# Tuning an antibody Fv against Trichuris acyl carrier protein

The binder covered a helical stretch of acyl carrier protein from Trichuris, along with the neighboring loops. This surface combined exposed leucine, valine, isoleucine and methionine side chains with several acidic residues and a lysine.

Target sequence: MPKAGRVFFGHKPPYTMKTVRDRVLLVLQLYDKINPDKLTLSSHFTNDLGLDSLDQVEVIMAMEEEFGFEIPPADGELLMTPGDIVKYVCRKEDVYE

Starting Fv: VH: QVQLVQSGAEVRKPGASTKVSCKASGYTSTTLAIHWVRQAPGQGLEWMGIIVPYWGVTTYAQKLQGRVTMTRDTSTSTVYMELSSLRSEDTAVYYCARGPIYARGDGRYFDYWGQGTLVTVSS VL: QSVLTQPSSVSGTPGQRVTISCSGSSSDMEKYYFNWYQQLPGTAPKLLIYGNNKRPSGVPDRFSGSKSGTSASLAISGLQSEDEADYYCAASSPSSSDVVFGGGTKLTVL

Predicted starting complex, target first:
Amino acid sequence: MPKAGRVFFGHKPPYTMKTVRDRVLLVLQLYDKINPDKLTLSSHFTNDLGLDSLDQVEVIMAMEEEFGFEIPPADGELLMTPGDIVKYVCRKEDVYE
Amino acid sequence: QVQLVQSGAEVRKPGASTKVSCKASGYTSTTLAIHWVRQAPGQGLEWMGIIVPYWGVTTYAQKLQGRVTMTRDTSTSTVYMELSSLRSEDTAVYYCARGPIYARGDGRYFDYWGQGTLVTVSS
Amino acid sequence: QSVLTQPSSVSGTPGQRVTISCSGSSSDMEKYYFNWYQQLPGTAPKLLIYGNNKRPSGVPDRFSGSKSGTSASLAISGLQSEDEADYYCAASSPSSSDVVFGGGTKLTVL
Repeated sequence: MPKAGRVFFGHKPPYTMKTVRDRVLLVLQLYDKINPDKLTLSSHFTNDLGLDSLDQVEVIMAMEEEFGFEIPPADGELLMTPGDIVKYVCRKEDVYE
Repeated sequence: QVQLVQSGAEVRKPGASTKVSCKASGYTSTTLAIHWVRQAPGQGLEWMGIIVPYWGVTTYAQKLQGRVTMTRDTSTSTVYMELSSLRSEDTAVYYCARGPIYARGDGRYFDYWGQGTLVTVSS
Repeated sequence: QSVLTQPSSVSGTPGQRVTISCSGSSSDMEKYYFNWYQQLPGTAPKLLIYGNNKRPSGVPDRFSGSKSGTSASLAISGLQSEDEADYYCAASSPSSSDVVFGGGTKLTVL
């Protein structure tokens, strides 16, 4: 059973890998420090996008708000690219396309 | 009720280090951060940096990079600010202050402040 | 480097309205959030205004903040003798970790 905050009713579609990916990238595109021209699923937050450790915490917190679940620091420390976040969210939401 | 209680005043010689503590009580949250702000005698406020205790991450003012280190002890709800290679111009009252991690929306502001710790650097 | 400029001092008499300005040095500061602090002699600063114009609980409504472009203003109406203090503006960017303080303004109540 999904958690109470994640229940979908009626004809609303569940997440797909594409919708998770699109939402992750949209959140990141709106972050002022990220150059959208450098933003890909494989772009490294530190090495390619220039984010420091505080920026990365803020990115993780933005993802928690977007998807409605908590990401503990032990998990968040392993999320180095947008692709890593997509995989993490898909695993949490049981999305396996 | 939130309280930030700092360690007592210190006197240091030039070239030494100082380490000031800030213990939070009454209220804690995973979305809160501790900032350090200093004030030299008769001068204005200067932001030194931020630590997010839940995540253990820090960012320092560029002017102080390389001389300041912020750490935490989660078992005691305490954060520390250490400033090395002290000079006379580092004589100041050092404040810890609480604020939100999230910069979006209302920005970074400090809604609770410690009482301040005077650090005097003299030979 | 962003700089916030405040007048070094302002004065007023009880009952008057005074304003304290805070001028930002760069156009990027149009996106910044401003906040204001009161520092009574010998005490830690106290938050008066955050998010440009919001008052925390316990701050009287005679304190108000506003922002125009890269500049902010603190207004104090119904001036009282206990308002004599130092006042600091501060600003932060949504895209930077840094917080910048103005140089402070000494308010004297005559």

All structures and binding outcomes here were computed predictions, and none was measured in an experiment. Residues are numbered sequentially along each chain, not by an antibody scheme, and binder residues are labeled heavy or light.

## Round 1: heavy 50 and 57, light 31

Heavy Ile50 to Leu, heavy Val57 to Leu and light Lys31 to Tyr made predicted binding far weaker than in the starting design. Heavy Ile50 had rested against target Leu54, and heavy Val57 against target Ser53, Leu54 and Val57, while light Lys31 had grazed target Asp32.

The variant could not be placed reliably on the target, so it offered no new contacts to examine. Leucine branches farther from the backbone than isoleucine or valine and may have fitted poorly in CDR-H2, but no substitution was isolated. The starting design remained the parent, the best design so far.

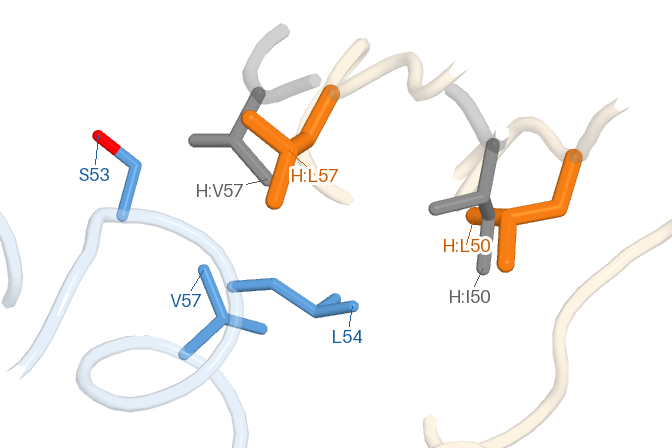
Heavy Val57 to Leu and Ile50 to Leu are shown with target Ser53, Leu54 and Val57, with old side chains gray, new ones orange and target residues blue. Dashes in these pictures mark polar contacts in a single prediction; the description keeps to bonds found in a majority of the models.

## Round 2: heavy 54 and 101

Heavy Tyr54 to Thr with heavy Ile101 to Met was disfavored by the calculation. The CDR-H2 tyrosine had hydrogen bonded to target Glu70 and leaned on target Pro73, whereas threonine only just reached the proline. In CDR-H3, methionine kept isoleucine's contact with target Met61 and added target Val57. That extra packing may not have made up for losing the ring, and neither change was kept.

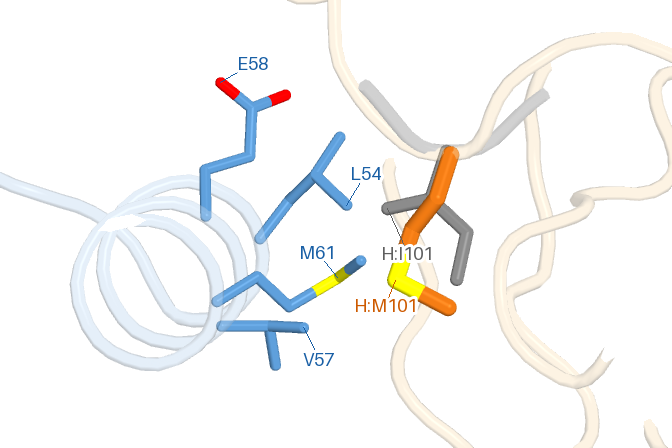
Heavy Ile101 to Met is shown with target Leu54, Val57, Glu58 and Met61.

## Round 3: heavy 54

Heavy Tyr54 to Phe, made alone, reduced predicted binding. The ring still lay against target Pro73, but without a hydroxyl it could not hydrogen bond to target Glu70. The hydroxyl therefore seemed useful in this particular parent, which was retained.

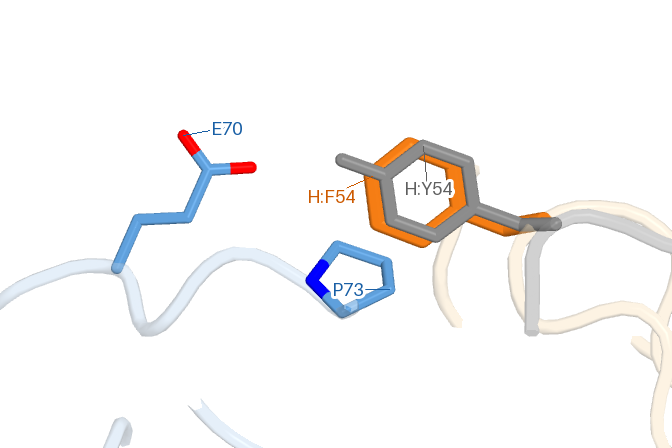
Heavy Tyr54 to Phe appears beside target Glu70 and Pro73.

## Round 4: heavy 104, light 97

With heavy Arg104 to Glu and light Ser97 to Tyr, predicted affinity decreased. Heavy Arg104 had brushed target Ala62, and glutamate made no lasting contact. In CDR-L3, the serine had only skimmed the surface, while tyrosine hydrogen bonded to target Lys33, Asp55 and Glu58 and to the backbone of target Leu54 and Asp55.

Elsewhere, heavy Tyr102 lost its bond to the backbone of target Met61, and heavy Arg108 came near the similarly charged target Lys33. Those costs, or adding an acid near an acidic surface, may have outweighed the new hydrogen bonds. Both substitutions were dropped.

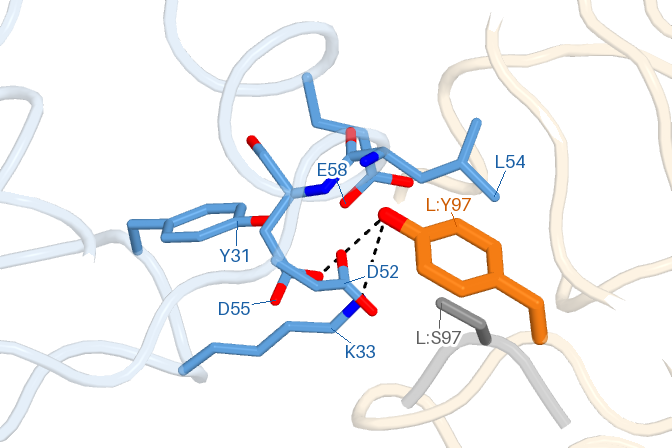
Light Ser97 to Tyr is shown among target Lys33, Leu54, Asp55 and Glu58.

## Round 5: heavy 103, light 95

Heavy Ala103 to Gln and light Ser95 to Val left predicted binding essentially unchanged. Glutamine grazed target Glu58 as alanine had, and valine sat against target Asp32 and Lys33 as serine had. Heavy Ile101 gained contact with target Glu58, but the larger side chains found no new partners themselves. The parent stayed.

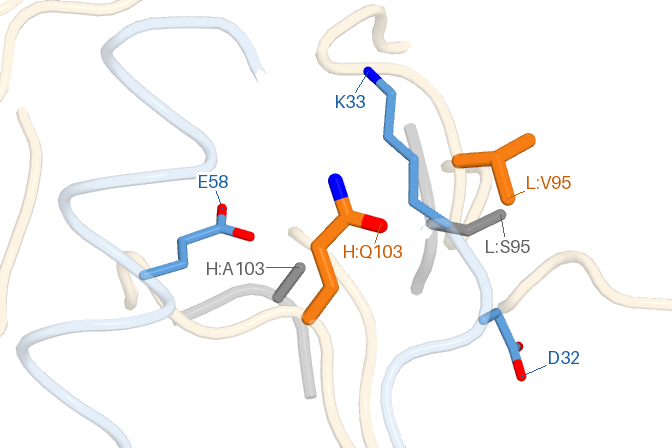
Light Ser95 to Val and heavy Ala103 to Gln appear with target Asp32, Lys33 and Glu58.

## Round 6: heavy 31 and 58

Heavy Thr31 to Lys and heavy Thr58 to Ala improved predicted binding. In CDR-H1, lysine preserved threonine's packing against target Met61 and added a salt bridge to target Glu64. Its long hydrocarbon stem and charged tip suited a spot where a nonpolar residue adjoined an acid.

Heavy position 58 had no persistent target contact before or after, so lysine was the likelier contributor, although it was not tested alone. Both substitutions entered the new parent.

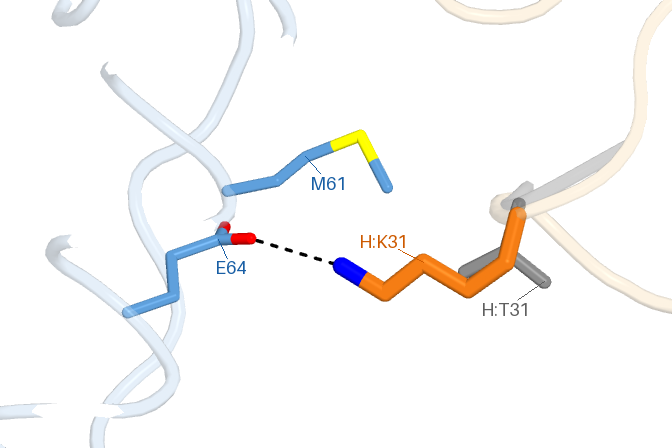
Heavy Thr31 to Lys is shown with target Met61 and Glu64.

## Round 7: heavy 54, light 95

For heavy Tyr54 to Phe together with light Ser95 to Gly, the predicted effect was negative. Light Ser95 had pressed against target Asp32, whereas glycine only brushed target Lys33 and Asp55. Either ring at heavy 54 contacted target Pro73, and this parent's tyrosine already lacked the bond to target Glu70, so losing that bond could not be the explanation. Reduced packing or a looser CDR-L3 may have contributed. The pair was set aside.

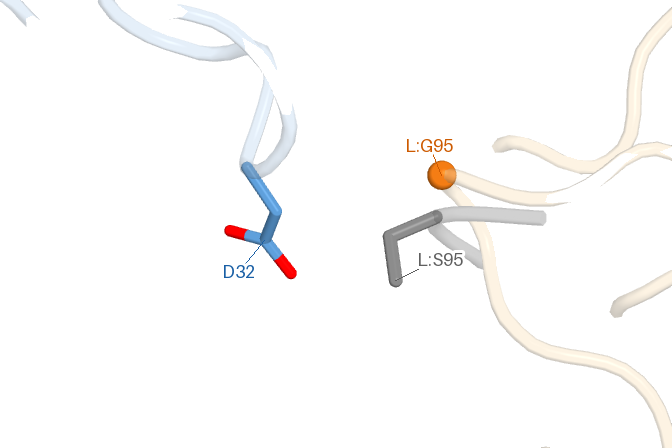
Light Ser95 to Gly appears beside target Asp32.

## Round 8: heavy 103

Heavy Ala103 to Pro had a roughly neutral predicted effect. Alanine's faint contact with target Glu58 disappeared, and neighboring heavy Tyr102 lost its hydrogen bond to the backbone of target Met61. Proline restricts backbone geometry and may have shifted CDR-H3 at little net cost. The parent kept alanine.

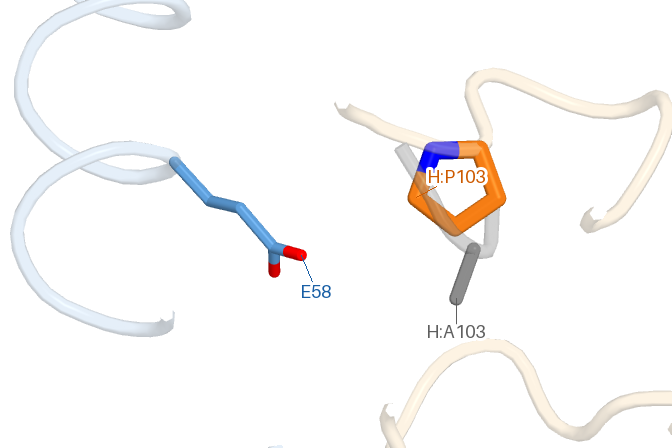
Heavy Ala103 to Pro is shown near target Glu58.

## Round 9: heavy 31, 52 and 102

After heavy Lys31 to Gly, Val52 to Leu and Tyr102 to Gln, predicted binding was about the same. Glycine gave up the salt bridge to target Glu64, and glutamine only grazed target Glu58 and Met61, where tyrosine had packed. However, heavy Leu52 settled against target Leu54 and Val57, going beyond valine's slight touch, and heavy Trp55 exchanged contact with target Gly76 for Met61. Added nonpolar packing plausibly offset the losses. Nothing was carried forward.

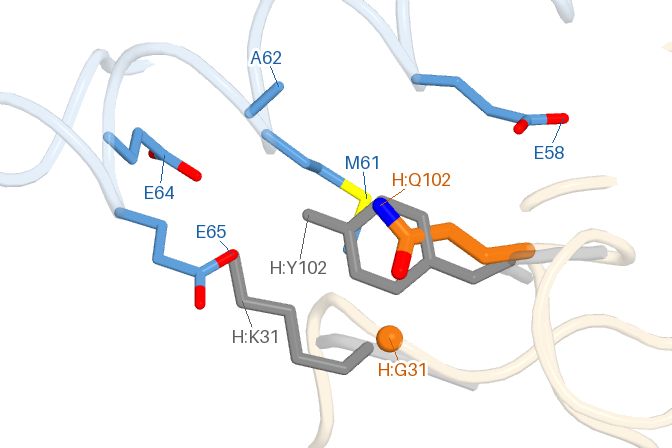
Heavy Tyr102 to Gln and Lys31 to Gly appear with target Glu58, Met61 and Glu64.

## Round 10: heavy 50

Heavy Ile50 to Gly sharply decreased predicted affinity. Removing the side chain ended its contact with target Leu54. The effects also reached other loops, as heavy Lys31 lost its salt bridge to target Glu64 and heavy Tyr102 its packing against target Glu58. This suggested that isoleucine helped support the binding site as a whole, and it was retained.

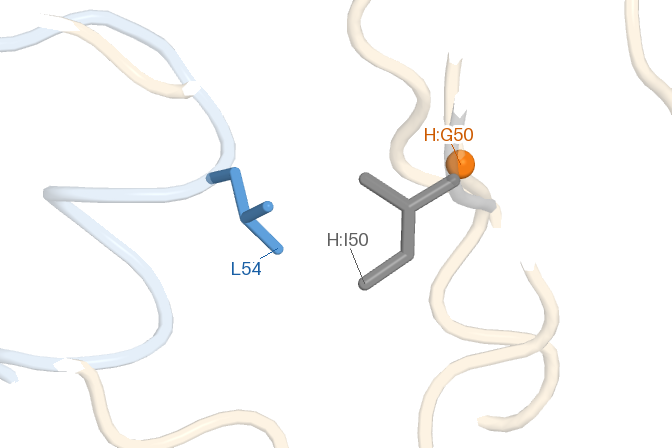
Heavy Ile50 to Gly is shown beside target Leu54.

## Round 11: heavy 30 and 32

Heavy Thr30 to Arg with heavy Leu32 to Glu was favored by the calculation. Neither original residue had engaged the target consistently, nor did the new glutamate. Arginine, though, formed a salt bridge to target Glu64 and lay against target Glu70, while heavy Lys31 lost its own bridge to that same Glu64.

Arginine's long reach and broad charged group may have served this acidic edge better, although an indirect effect of heavy Glu32 remained possible. This variant became the parent.

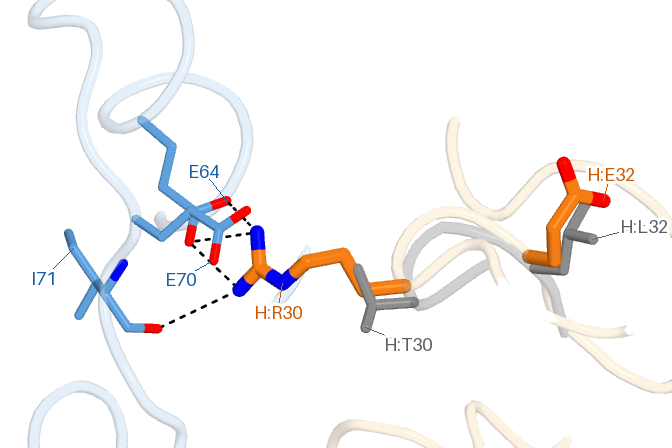
Heavy Thr30 to Arg and Leu32 to Glu appear with target Glu64, Glu70 and Ile71.

## Round 12: heavy 54 and 109, light 95

Heavy Tyr54 to Phe, heavy Tyr109 to Gly and light Ser95 to Gly made predicted binding stronger. Phenylalanine stayed on target Pro73, and the backbone of light Gly95 hydrogen bonded to target Lys33, which serine had only skimmed. Heavy 109 had no stable target contact in either form.

Packing also shifted: heavy Trp55 gained target Met61 and Glu64, heavy Thr59 replaced heavy Ile50 against target Leu54, and heavy Ile101 and Tyr102 no longer packed against target Met61. The heavy 54 and light 95 pair had been disfavored in round 7, so removing the heavy Tyr109 ring, or the intervening CDR-H1 changes, may have allowed a different fit. All three substitutions were carried forward.

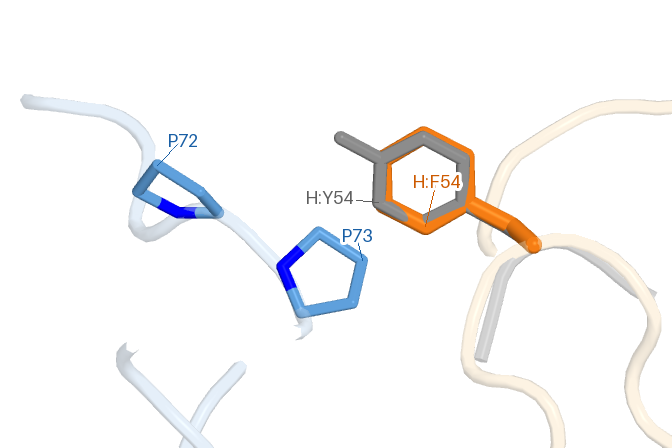
Heavy Tyr54 to Phe is shown with target Pro72 and Pro73.

## Round 13: heavy 30, 57 and 104

Heavy Arg30 to Val, Val57 to Thr and Arg104 to Asn had a strongly negative predicted effect. In the parent, heavy Arg30 formed salt bridges to target Glu64 and Glu70, and heavy Arg104 to target Asp32 and Glu58. Heavy Val57 nestled against target Ser53, Leu54 and Val57.

No dependable bound arrangement emerged for the variant. Removing positive charges while making a packing residue more polar probably hurt, but the effects could not be separated. The parent was kept.

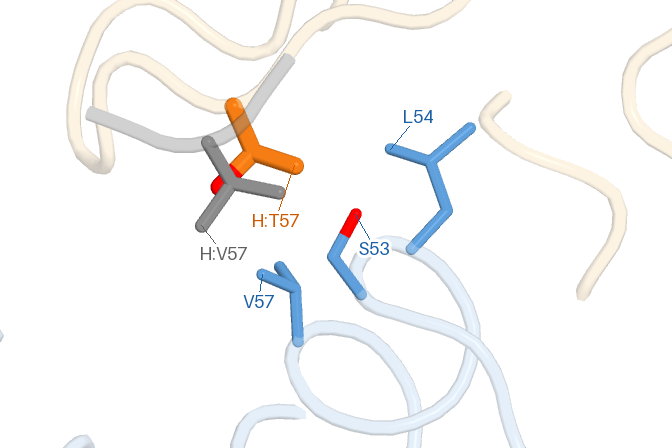
Heavy Val57 to Thr appears with target Ser53, Leu54 and Val57.

## Round 14: heavy 30 and 55

With heavy Arg30 to Leu and heavy Trp55 to Phe, predicted binding was greatly reduced. Leucine lost arginine's salt bridges and its hydrogen bond to the backbone of target Ile71. Phenylalanine still covered target Val57, Ile60 and Met61, but lacked tryptophan's reach to target Glu64 and Pro73. Heavy Lys31 took over the bridges to target Glu64 and Glu70, which suggested that restoring charge pairing alone was insufficient. Neither substitution was kept.

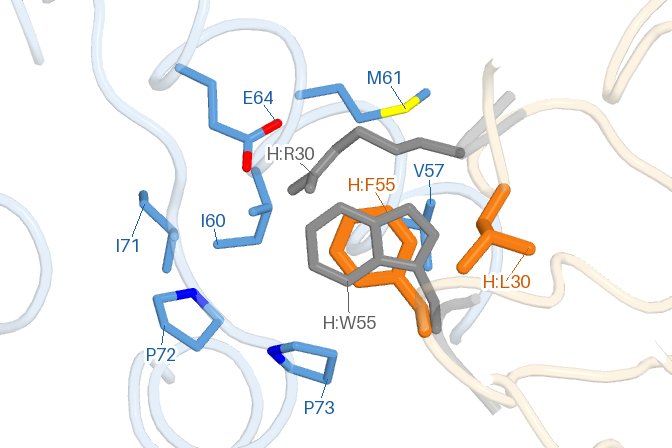
Heavy Trp55 to Phe and Arg30 to Leu are shown with target Val57, Ile60, Met61, Glu64, Ile71 and Pro73.

## Round 15: heavy 103

Heavy Ala103 to Pro, made on the current parent, increased predicted affinity. Neither residue held a contact with the target, so the contacts did not explain the gain. Proline may have stabilized a CDR-H3 shape that suited this parent more than that of round 8, where it was neutral. This time it was carried forward.

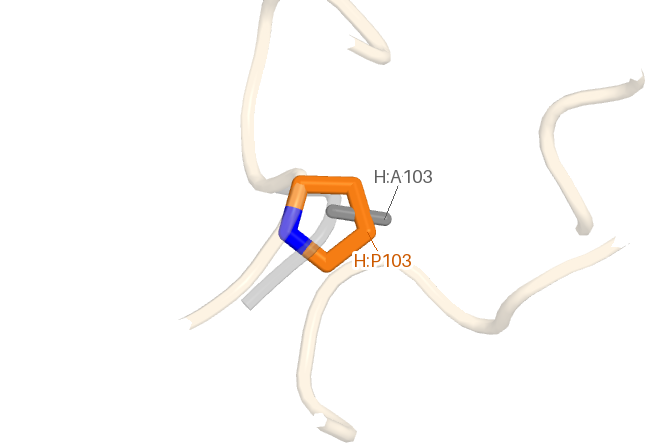
Heavy Ala103 to Pro is shown with no target residue near enough to draw.

## Round 16: heavy 101

Heavy Ile101 to Phe was strongly disfavored by the calculation. The ring kept isoleucine's contact with target Leu54 and added target Val57 and Met61. However, heavy Tyr102 shifted from target Leu54 to Met61 and lost its hydrogen bonds to the side chain and backbone of target Asp55. Heavy Arg104 also approached the positive target Lys33. The bulky ring appeared to gain packing at its neighbors' expense, and the parent kept isoleucine.

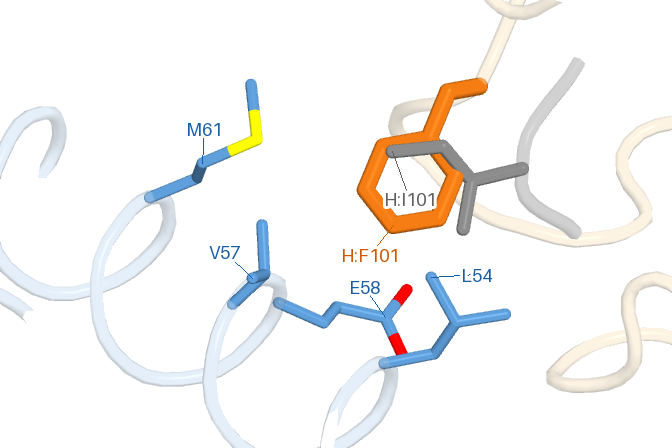
Heavy Ile101 to Phe appears among target Leu54, Val57, Glu58 and Met61.

## Round 17: heavy 55 and 57

Heavy Trp55 to His and heavy Val57 to Asp gave much weaker predicted binding. Of tryptophan's broad footprint, histidine retained only target Val57. Aspartate stayed against target Ser53 and Leu54 and hydrogen bonded to the serine, but lost target Val57. That bond probably could not repay the lost nonpolar coverage and the cost of placing a charge against a hydrophobic patch. Both changes were discarded.

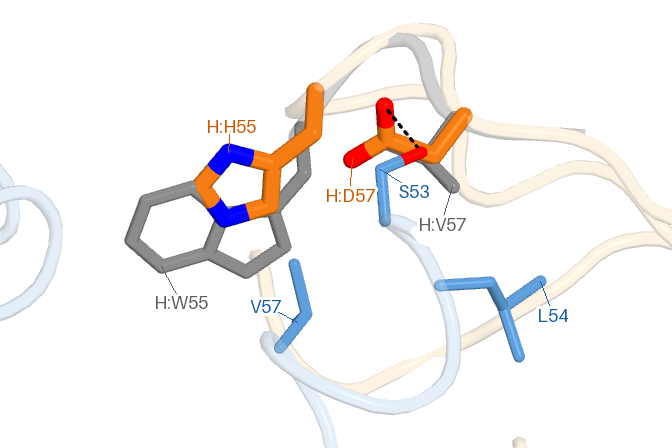
Heavy Trp55 to His and Val57 to Asp are shown with target Ser53, Leu54 and Val57, with the old binder overlaid on the new pose.

## The resulting design

The best design came from round 15, and its predicted binding was far stronger than at the start, with a confidently modelled interface. It carried heavy Arg30, Lys31, Glu32, Phe54, Ala58, Pro103 and Gly109, plus light Gly95.

Final Fv: VH: QVQLVQSGAEVRKPGASTKVSCKASGYTSRKEAIHWVRQAPGQGLEWMGIIVPFWGVATYAQKLQGRVTMTRDTSTSTVYMELSSLRSEDTAVYYCARGPIYPRGDGRGFDYWGQGTLVTVSS VL: QSVLTQPSSVSGTPGQRVTISCSGSSSDMEKYYFNWYQQLPGTAPKLLIYGNNKRPSGVPDRFSGSKSGTSASLAISGLQSEDEADYYCAASSPGSSDVVFGGGTKLTVL

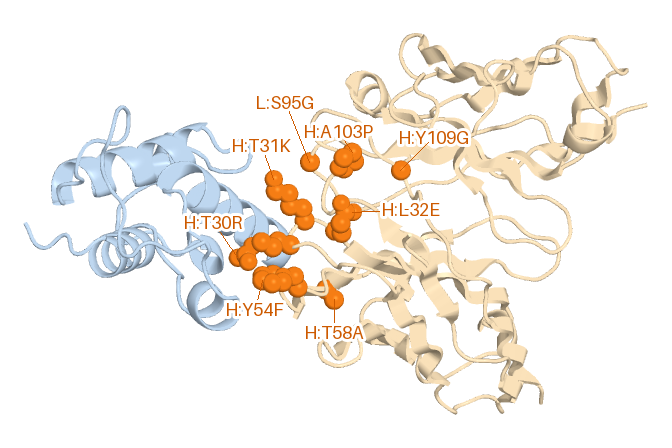
The whole final complex is shown with the target pale blue, the binder pale orange and side chains that differ from the start as orange spheres.

## What this target wanted from a binder

The predictions favored a hydrophobic center supplied largely by CDR-H2. Heavy Trp55 provided a broad aromatic face across target Val57, Ile60, Met61 and Pro73, with the ring of heavy Phe54 also on that proline. Compact, branched side chains at heavy 57, 59 and 101 surrounded target Leu54.

Around that center, they favored long, positive side chains facing the acids: heavy Arg30 toward target Glu64 and Glu70, and heavy Arg104 toward target Asp32 and Glu58. Hydrogen bonds linked heavy Tyr102 to target Asp55 and the light Gly95 backbone to target Lys33. Heavy Pro103 helped only in a later parent, so loop substitutions were worth retesting after their surroundings changed.

The calculations argued against removing the side chain at heavy 50 or placing a bulky phenylalanine at heavy 101. They also disfavored combinations that removed the arginines, shrank heavy Trp55 or made heavy 57 polar. Extra contacts tended not to improve predicted binding when they came with broken hydrogen bonds elsewhere and like charges drawn together.